Substitutions in an antibody Fv against a betaproteobacterial copper-binding protein

The target, a copper-binding protein from Betaproteobacteria: MNKLLSIFCLSALLTATSAIAHEQHGKAMHGGIVAEAGHAQFEIVGKDGALTVHVSNHGAPVATAGASGKLTVLSGAAKREIELKPAGNDLLQGQGTLAAGDKLLLNVVWPGQKPMTARAVVK

The starting Fv: VH: QVQLVQSGAEVKKPGSSVKVSCKASGGTFEWDFAHWVRQAPGQGLEWIGRIDLDEGTTNYNQKFKGRATITADKSTSTAYMELSSLRSEDTAVYYCAREVFTPDSNPTYWGQGTLVTVSS VL: QIQLTQSPSSLSASVGDRVTITCSASSSVGNIYWYQQKPGKAPKAWIYYTKKLESGVPSRFSGSGSGTDYTLTISSLQPEDFATYYCQQKKSFPLTFGGGTKVEIK

Modelled complex:
Amino acid sequence: MNKLLSIFCLSALLTATSAIAHEQHGKAMHGGIVAEAGHAQFEIVGKDGALTVHVSNHGAPVATAGASGKLTVLSGAAKREIELKPAGNDLLQGQGTLAAGDKLLLNVVWPGQKPMTARAVVK
Amino acid sequence: QVQLVQSGAEVKKPGSSVKVSCKASGGTFEWDFAHWVRQAPGQGLEWIGRIDLDEGTTNYNQKFKGRATITADKSTSTAYMELSSLRSEDTAVYYCAREVFTPDSNPTYWGQGTLVTVSS
Amino acid sequence: QIQLTQSPSSLSASVGDRVTITCSASSSVGNIYWYQQKPGKAPKAWIYYTKKLESGVPSRFSGSGSGTDYTLTISSLQPEDFATYYCQQKKSFPLTFGGGTKVEIK
């Protein structure tokens, strides 16, 4: 009963889709792995050797222009880093693959801001 | 700023067990893995195993399977390694090494080592 | 398990010399990690991801290699570089170290 009341105050631009986006907070919207840092959400999608990260905050897309990112991947014994760069709109992109059981540490930073840090495990 | 404090030296008889501790202080970590590595006198480094302090999952060198047990207490940031059925060839310095992940980096810190002497 | 063979096992060199230590893996490892250990002290992480220097490591150190063959190079040996250097693979369990290379200053 209170889900509509708590969500609708955040954006006049997103009427029904804003409520749907907030209700789906923490859920994958693109079939990827969700990592969170406070109110920010990073959905990491792998396809054909590319990694795409969808960035949102309070359920709304966040422009990635000027941002940089690093994804640290722990795969069994192995440790590697994948550079993530702005790819237009709310996207960051890099090259690499992920496997089930991999532990992830994502760092994303805009100039002059403290890094946002999020972790997840690949299912 | 991060300090690793290991428990003190031990003298043990063959057939007994030893439990070495490694406490980390002075930092917060996103992921934290405690490795145990030993070095016999005049010899190289030998990996024993590791534990994920967050999940409690372990990986062991097969050489020590059935004798080594690695545990952790996440609330105190302390890892433990117990080695049973001690032999004279287990005489070594036992190191903990903490592979940690922070927003800026993912360094590995080493404890000062714990000498375990096994003698009759 | 992946065996790492370091060469040489020991060497003596003069201050200012270029020193190269090799680490050969029994199978492809992707990356090698290097550690410096001085007598009576714990090892220190020195080089990670094959060629990236840990914080505080002097720029005279470098790492290189790929596949099975890796090197650590000291471009101009200094007295404080006296130590044993170990390589390590983290590709697969068990994690393994090379046998070490002891560097002595003449």
């Amino acid at each position: 009963m209170n889900k509509l009341l708590s969500i609708f105050c955040l954006s006049a631009l997103l009427t029904a889709t804003s409520a749907i986006a907030h209700e789906q907070h923490g859920k994958a919207m693109h079939g990827g792995i969700v990592a969170e840092a406070g109110h920010a959400q990073f959905e990491i999608v792998g396809k054909d050797g590319a990694l795409t990260v969808h960035v949102s905050n309070h359920g709304a897309p966040v422009a990635t222009a000027g941002a940089s990112g690093k994804l640290t991947v722990l795969s069994g014994a192995a440790k590697r880093e994948i550079e993530l760069k702005p790819a237009g709109n709310d996207l960051l992109q890099g090259q690499g693959t992920l496997a089930a059981g991999d532990k992830l540490l994502l760092n994303v930073v805009w100039p002059g801001q403290k890094p946002m840090t999020a972790r997840a495990v690949v299912k | 700023q991060v300090q690793l404090v290991q428990s003190g030296a031990e003298v043990k008889k063959p057939g007994s067990s030893v439990k070495v501790s490694c406490k980390a202080s002075g930092g917060t970590f996103e992921w934290d893995f405690a490795h145990w590595v030993r070095q016999a006198p005049g010899q190289g480094l030998e990996w024993i195993g590791r534990i994920d302090l967050d999940e409690g999952t372990t990986n062991y060198n097969q050489k020590f399977k059935g004798r080594a047990t690695i545990t952790a207490d996440k609330s105190t940031s302390t890892a433990y390694m117990e080695l049973s059925s001690l032999r004279s060839e287990d005489t070594a310095v036992y190191y903990c090494a903490r592979e940690v992940f922070t927003p800026d980096s993912n360094p590995t810190y080493w404890g000062q080592g714990t000498l375990v002497t096994v003698s009759s | 398990q992946i065996q790492l063979t370091q060469s040489p096992s020991s060497l003596s060199a003069s201050v200012g010399d270029r020193v190269t230590i090799t680490c050969s893996a029994s199978s492809s490892v992707g990356n090698i990690y290097w550690y410096q250990q001085k007598p009576g002290k714990a090892p220190k992480a020195w080089i990670y991801y094959t060629k990236k220097l840990e914080s505080g490591v002097p720029s005279r150190f470098s790492g290189s290699g790929s596949g099975t063959d890796y090197t650590l190079t000291i471009s101009s040996l200094q007295p404080e570089d006296f130590a044993t250097y170990y390589c390590q693979q983290k590709k697969s369990f068990p994690l393994t170290f090379g046998g070490g290379t002891k560097v002595e200053i003449k």

The modelled site lay mostly on β-strands of the target. It combined hydrophobic L74, L104, L105 and V121 with basic K70, K79, K103 and R119, acidic E81, and polar residues such as N107 and T117. Loops supplied G76, A77 and P115. All structures and binding effects described here came from computation, not experiment. Binder residues are marked VH or VL, unmarked residues are the target's, and numbering is sequential along each chain.

The first mutant was VH F101→I, in CDR-H3, and computed binding went up sharply. The starting Fv had no reliable placement on the target, whereas the mutant settled with its isoleucine against L74 and L105. A compact aliphatic side chain probably suited these leucines better than a phenyl ring, though there were no earlier contacts to compare. This mutant became the incumbent, the design to build on and beat.

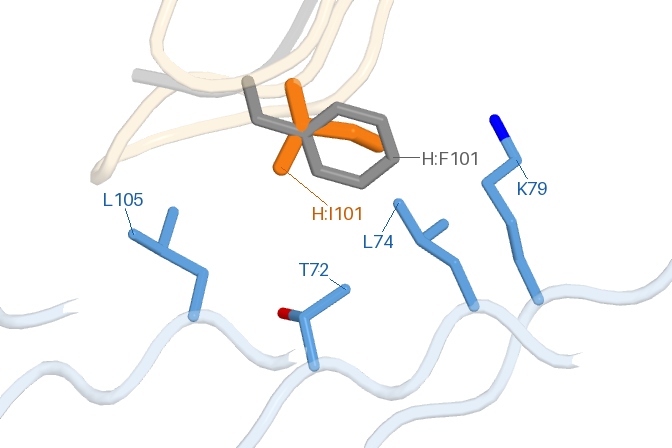
VH F101→I with T72, L74, K79 and L105, showing the old side chain in gray, the new one in orange and target residues in blue. Only one of the repeated predictions is pictured each time, with dashes for its possible hydrogen bonds; the description keeps to bonds found in a majority of the models.

VH D54→Q/VL Y33→W was predicted to be strongly deleterious. The CDR-H2 aspartate had formed a salt bridge with R119, while the CDR-L1 tyrosine only grazed K79, and the mutant could not be placed reliably. Removing the charge was a plausible cause, but the bulkier tryptophan could also have contributed.

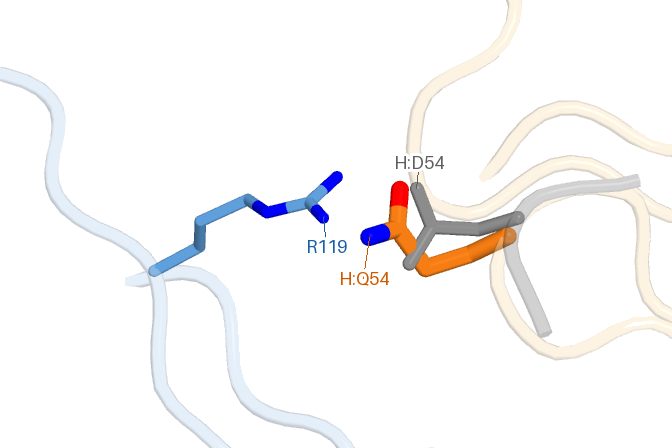
VH D54→Q beside R119, with the mutant laid onto the incumbent's pose.

With VH W31→Q/VH D52→Y, computed binding fell steeply. The CDR-H1 tryptophan had rested against L74, K103, R119 and V121 and hydrogen-bonded to the L104 backbone, and the CDR-H2 aspartate had paired with K103. No convincing complex remained. A broad nonpolar surface and a charge had been removed together, so their costs could not be separated.

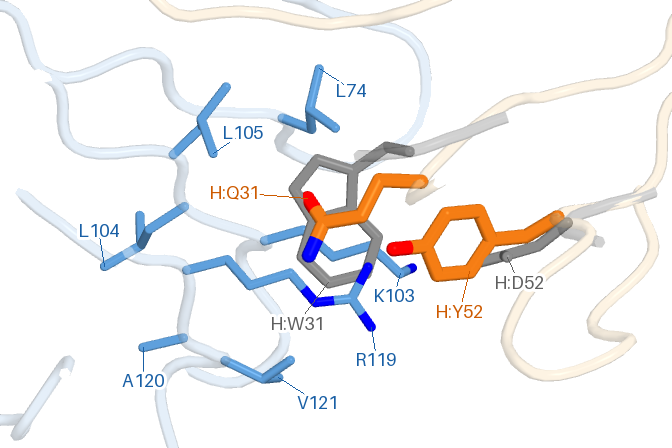
VH W31→Q/VH D52→Y laid onto the incumbent's pose, with L74, K103, L104, L105, R119 and V121.

VH W31→F underperformed the incumbent in silico. Like the tryptophan, the phenylalanine contacted L74 and K103, but in a different pose, where it also lay against L104 and L105 and made a backbone hydrogen bond to R119. The V121 contact and the hydrogen bond to L104 were gone. A smaller aromatic ring could evidently occupy this patch, though the larger indole seemed to fit it better.

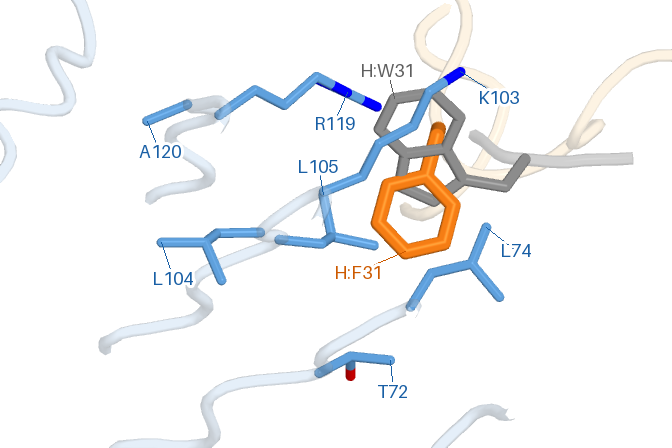
VH W31→F among T72, L74, K103, L104, L105 and R119.

The charge reversal VH E55→K, in CDR-H2, was computed to be highly unfavorable. The glutamate had lain along K103 and formed a salt bridge with it, and the mutant had no well-defined binding mode. The likely explanation was that an attraction had become a repulsion between two lysines.

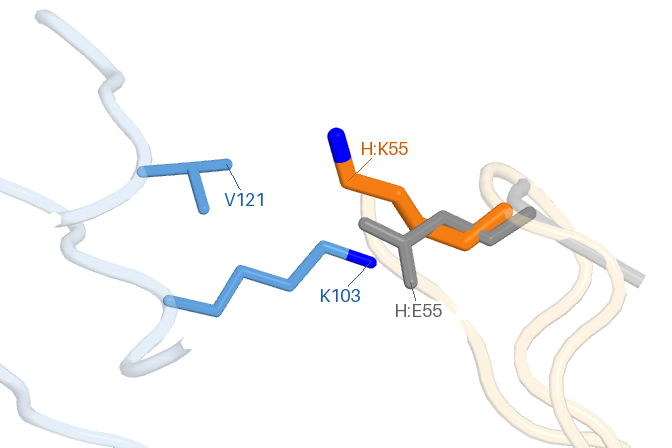
VH E55→K with K103 and V121.

VH E30→S/VL S92→G was predicted to be neutral, and the incumbent was kept. In CDR-H1, serine preserved the glutamate's contact with L105 and its backbone hydrogen bond to R119, a bond that needs no particular side chain. In CDR-L3, glycine brushed A77 as lightly as serine had.

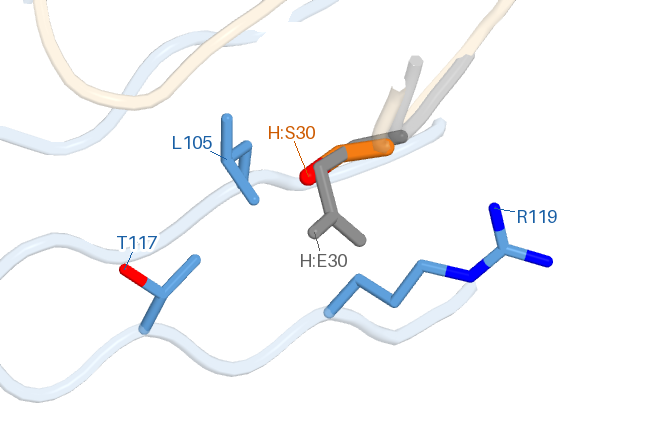
VH E30→S with L105, T117 and R119.

For VH D52→W/VL S92→F, the modelled interface deteriorated severely. Large aromatics replaced an aspartate salt-bridged to K103 and a serine at the edge of A77, and the Fv lost its defined placement. Both mutants lacking VH D52 had fared badly, which suggested that its charge mattered, although each carried a second substitution.

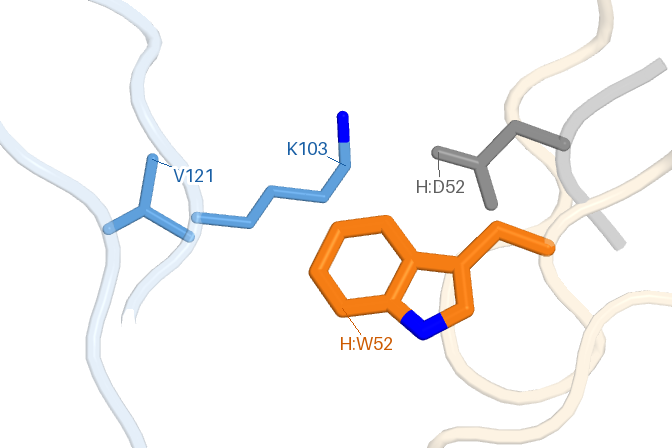
VH D52→W with K103 and V121.

Next came VH N106→F/VL Y49→W, for which computed binding went far down. The CDR-H3 asparagine had made only marginal contact with K79 and E81, while the CDR-L2 tyrosine sat against both. The mutant gave no dependable pose. Enlarging two side chains beside the same charged pair may have crowded it, but neither could be blamed alone.

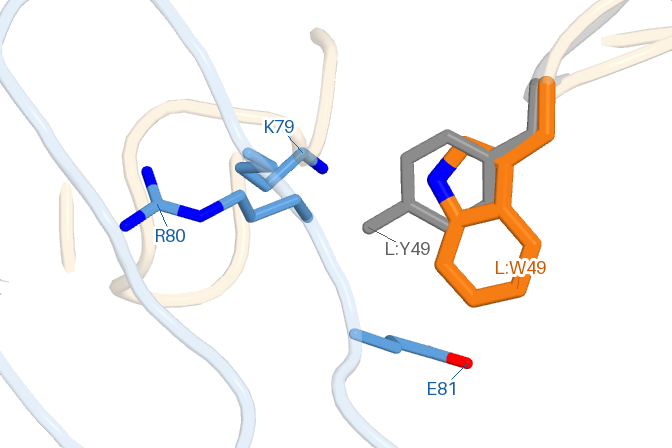
VL Y49→W laid onto the incumbent's pose, with K79, R80 and E81.

VH R50→K, in CDR-H2, underperformed by a wide margin in silico. The arginine had hydrogen-bonded to the backbone of G76, and with lysine no credible complex emerged. Since the charge was unchanged, the reach and hydrogen-bonding geometry of the guanidinium group were probably what this target loop required.

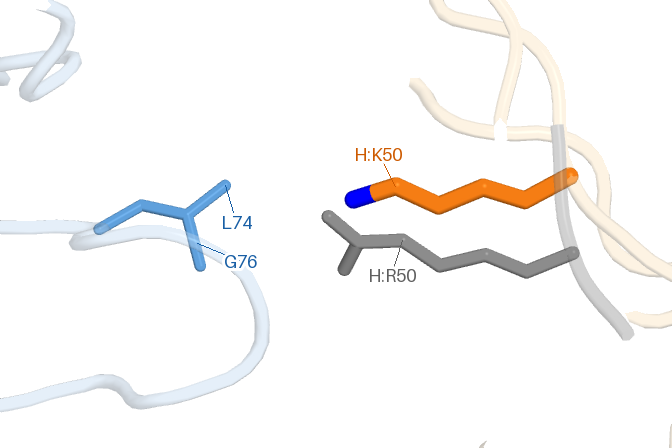
VH R50→K with L74 and G76.

VL K52→H, in CDR-L2, was computed to be unfavorable. Lysine had formed a salt bridge with E81, whereas histidine made no persistent contact with the target. Being shorter and mostly uncharged, it was presumably a poor partner for the site's one acidic residue.

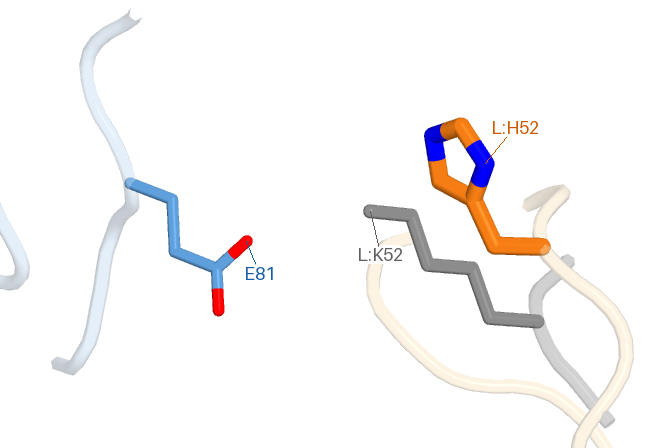
VL K52→H with E81.

Computed binding went down with VH E99→D, in CDR-H3. The glutamate had been salt-bridged to K79, but the aspartate found no steady partner on the target. The charge was the same, so losing one methylene apparently left the carboxylate out of reach.

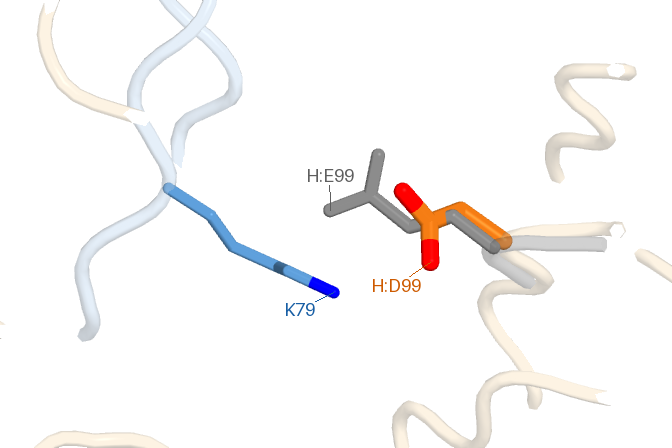
VH E99→D with K79.

The same shortening in CDR-H1, VH E30→D, left computed binding essentially unchanged and was not carried forward. The L105 contact and the backbone hydrogen bond to R119 persisted, as they had with serine. VH P103 gained a backbone hydrogen bond to K70, with no evident net benefit.

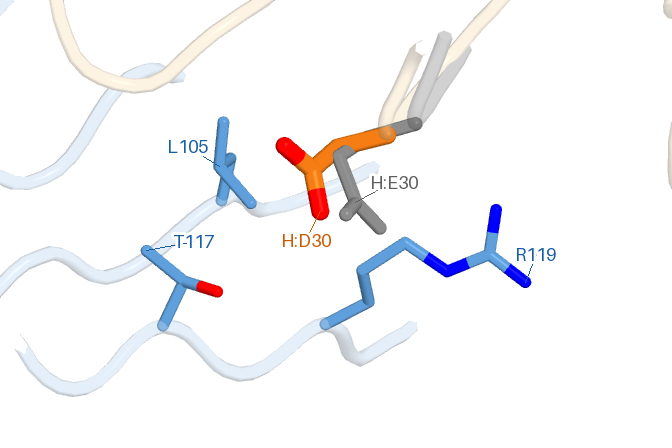
VH E30→D with L105, T117 and R119.

VH E55→L was predicted to be very deleterious. Leucine could in principle have lain along the aliphatic part of K103, as glutamate did, but it could not form the salt bridge, and the mutant had no settled pose. Together with the lysine mutant, this suggested that avoiding a positive charge here was not enough and that the acid itself was useful.

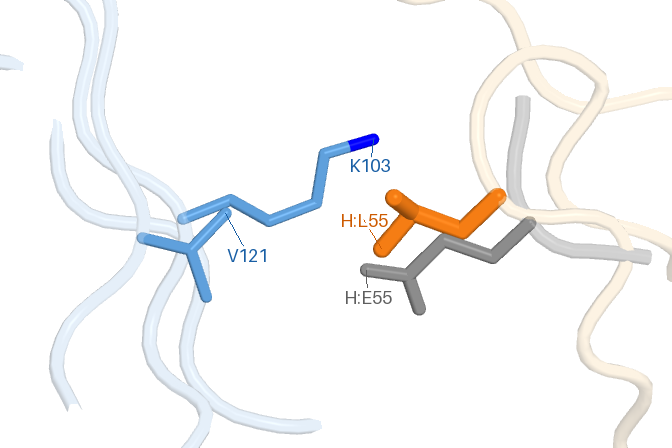
VH E55→L with K103 and V121.

The CDR-L3 pair VL S92→T/VL F93→L made the modelled interface deteriorate greatly. The phenylalanine had covered G76 and A77, the serine had scarcely reached A77, and the mutant's placement was uncertain. A flat ring may suit this loop of small residues better than leucine does, although the branched threonine could have shared the responsibility.

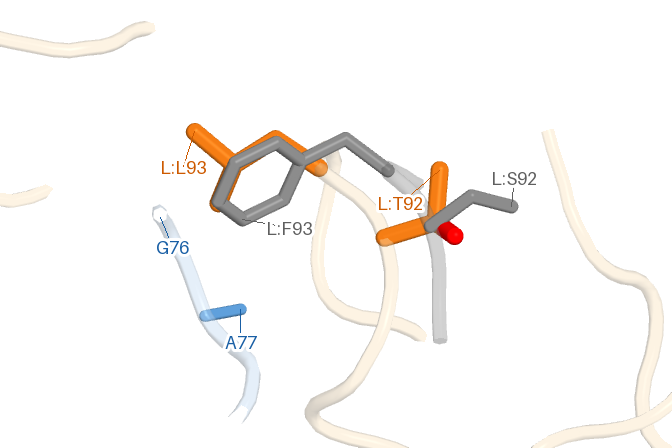
VL S92→T/VL F93→L with G76 and A77.

VH D104→Y/VL Y49→D far outperformed the incumbent in silico and replaced it. In CDR-H3, an aspartate that had only skimmed K70 gave way to a tyrosine that hydrogen-bonded to N107 and lay against P115. In CDR-L2, the tyrosine's packing against K79 and E81 was exchanged for a salt bridge to K79, although this brought the new aspartate near the like charge of E81.

Other contacts shifted too. VH P103 left T117 for L105 and N107 and gained a backbone hydrogen bond to K70, while VH I101 lost contact with L105. VH E99 lost its salt bridge to K79, a role that VL D49 may have taken over. The predicted gain could have come from either substitution or from both.

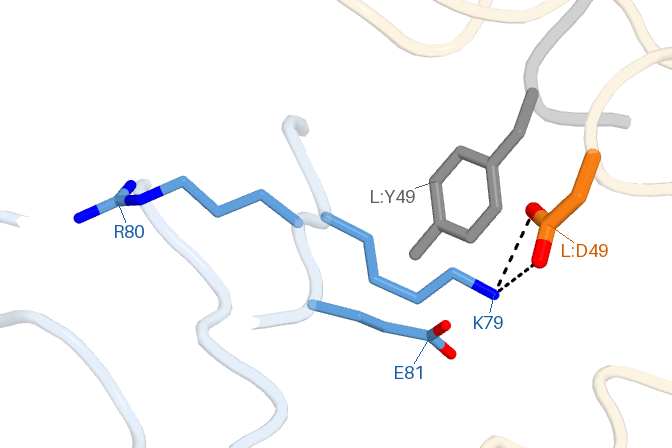
VL Y49→D with K79, R80 and E81.

The best design overall therefore carried VH F101→I/VH D104→Y/VL Y49→D. Its computed binding was far above that of the starting Fv, and its interface was modelled with confidence.

Its sequence: VH: QVQLVQSGAEVKKPGSSVKVSCKASGGTFEWDFAHWVRQAPGQGLEWIGRIDLDEGTTNYNQKFKGRATITADKSTSTAYMELSSLRSEDTAVYYCAREVITPYSNPTYWGQGTLVTVSS VL: QIQLTQSPSSLSASVGDRVTITCSASSSVGNIYWYQQKPGKAPKAWIYDTKKLESGVPSRFSGSGSGTDYTLTISSLQPEDFATYYCQQKKSFPLTFGGGTKVEIK

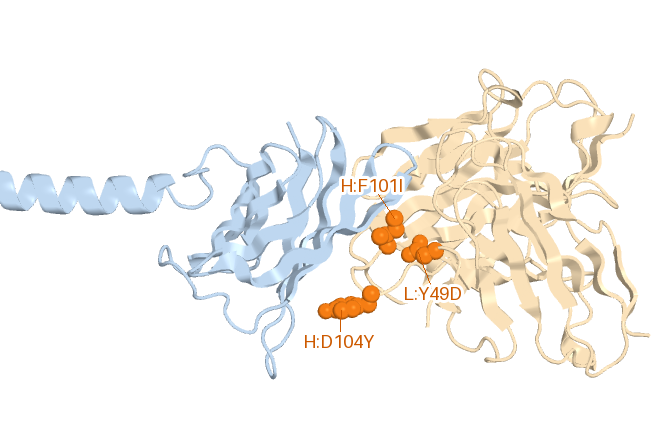
The whole final complex, with the target in pale blue, the binder in pale orange and the side chains that differ from the start as orange spheres.

Taken together, the predictions favored a hydrophobic center on L74 and L105, with matched charges around it. The center called for a large aromatic at VH 31, where tryptophan beat phenylalanine, and for isoleucine over phenylalanine at VH 101, with VH F33 and VH P103 adding contacts. The favored charges were acids at VH 52 and VH 55 facing K103, at VH 54 facing R119 and within reach of K79, plus a lysine at VL 52 facing E81. Single substitutions supported VH E55, although in the final model it lay against K103 without a salt bridge. The target's loops were best served by arginine at VH 50 and phenylalanine at VL 93 near G76, and by tyrosine at VH 104 near P115. The evidence for VH 52, VH 54, VH 104, VL 49 and VL 93 came only from paired substitutions.

VH 30 tolerated serine or aspartate, and VL 92 tolerated glycine. The predictions argued against neutralizing or reversing the acids facing this basic surface, shortening side chains that reached a polar partner, and adding aromatic bulk at both positions beside K79 and E81.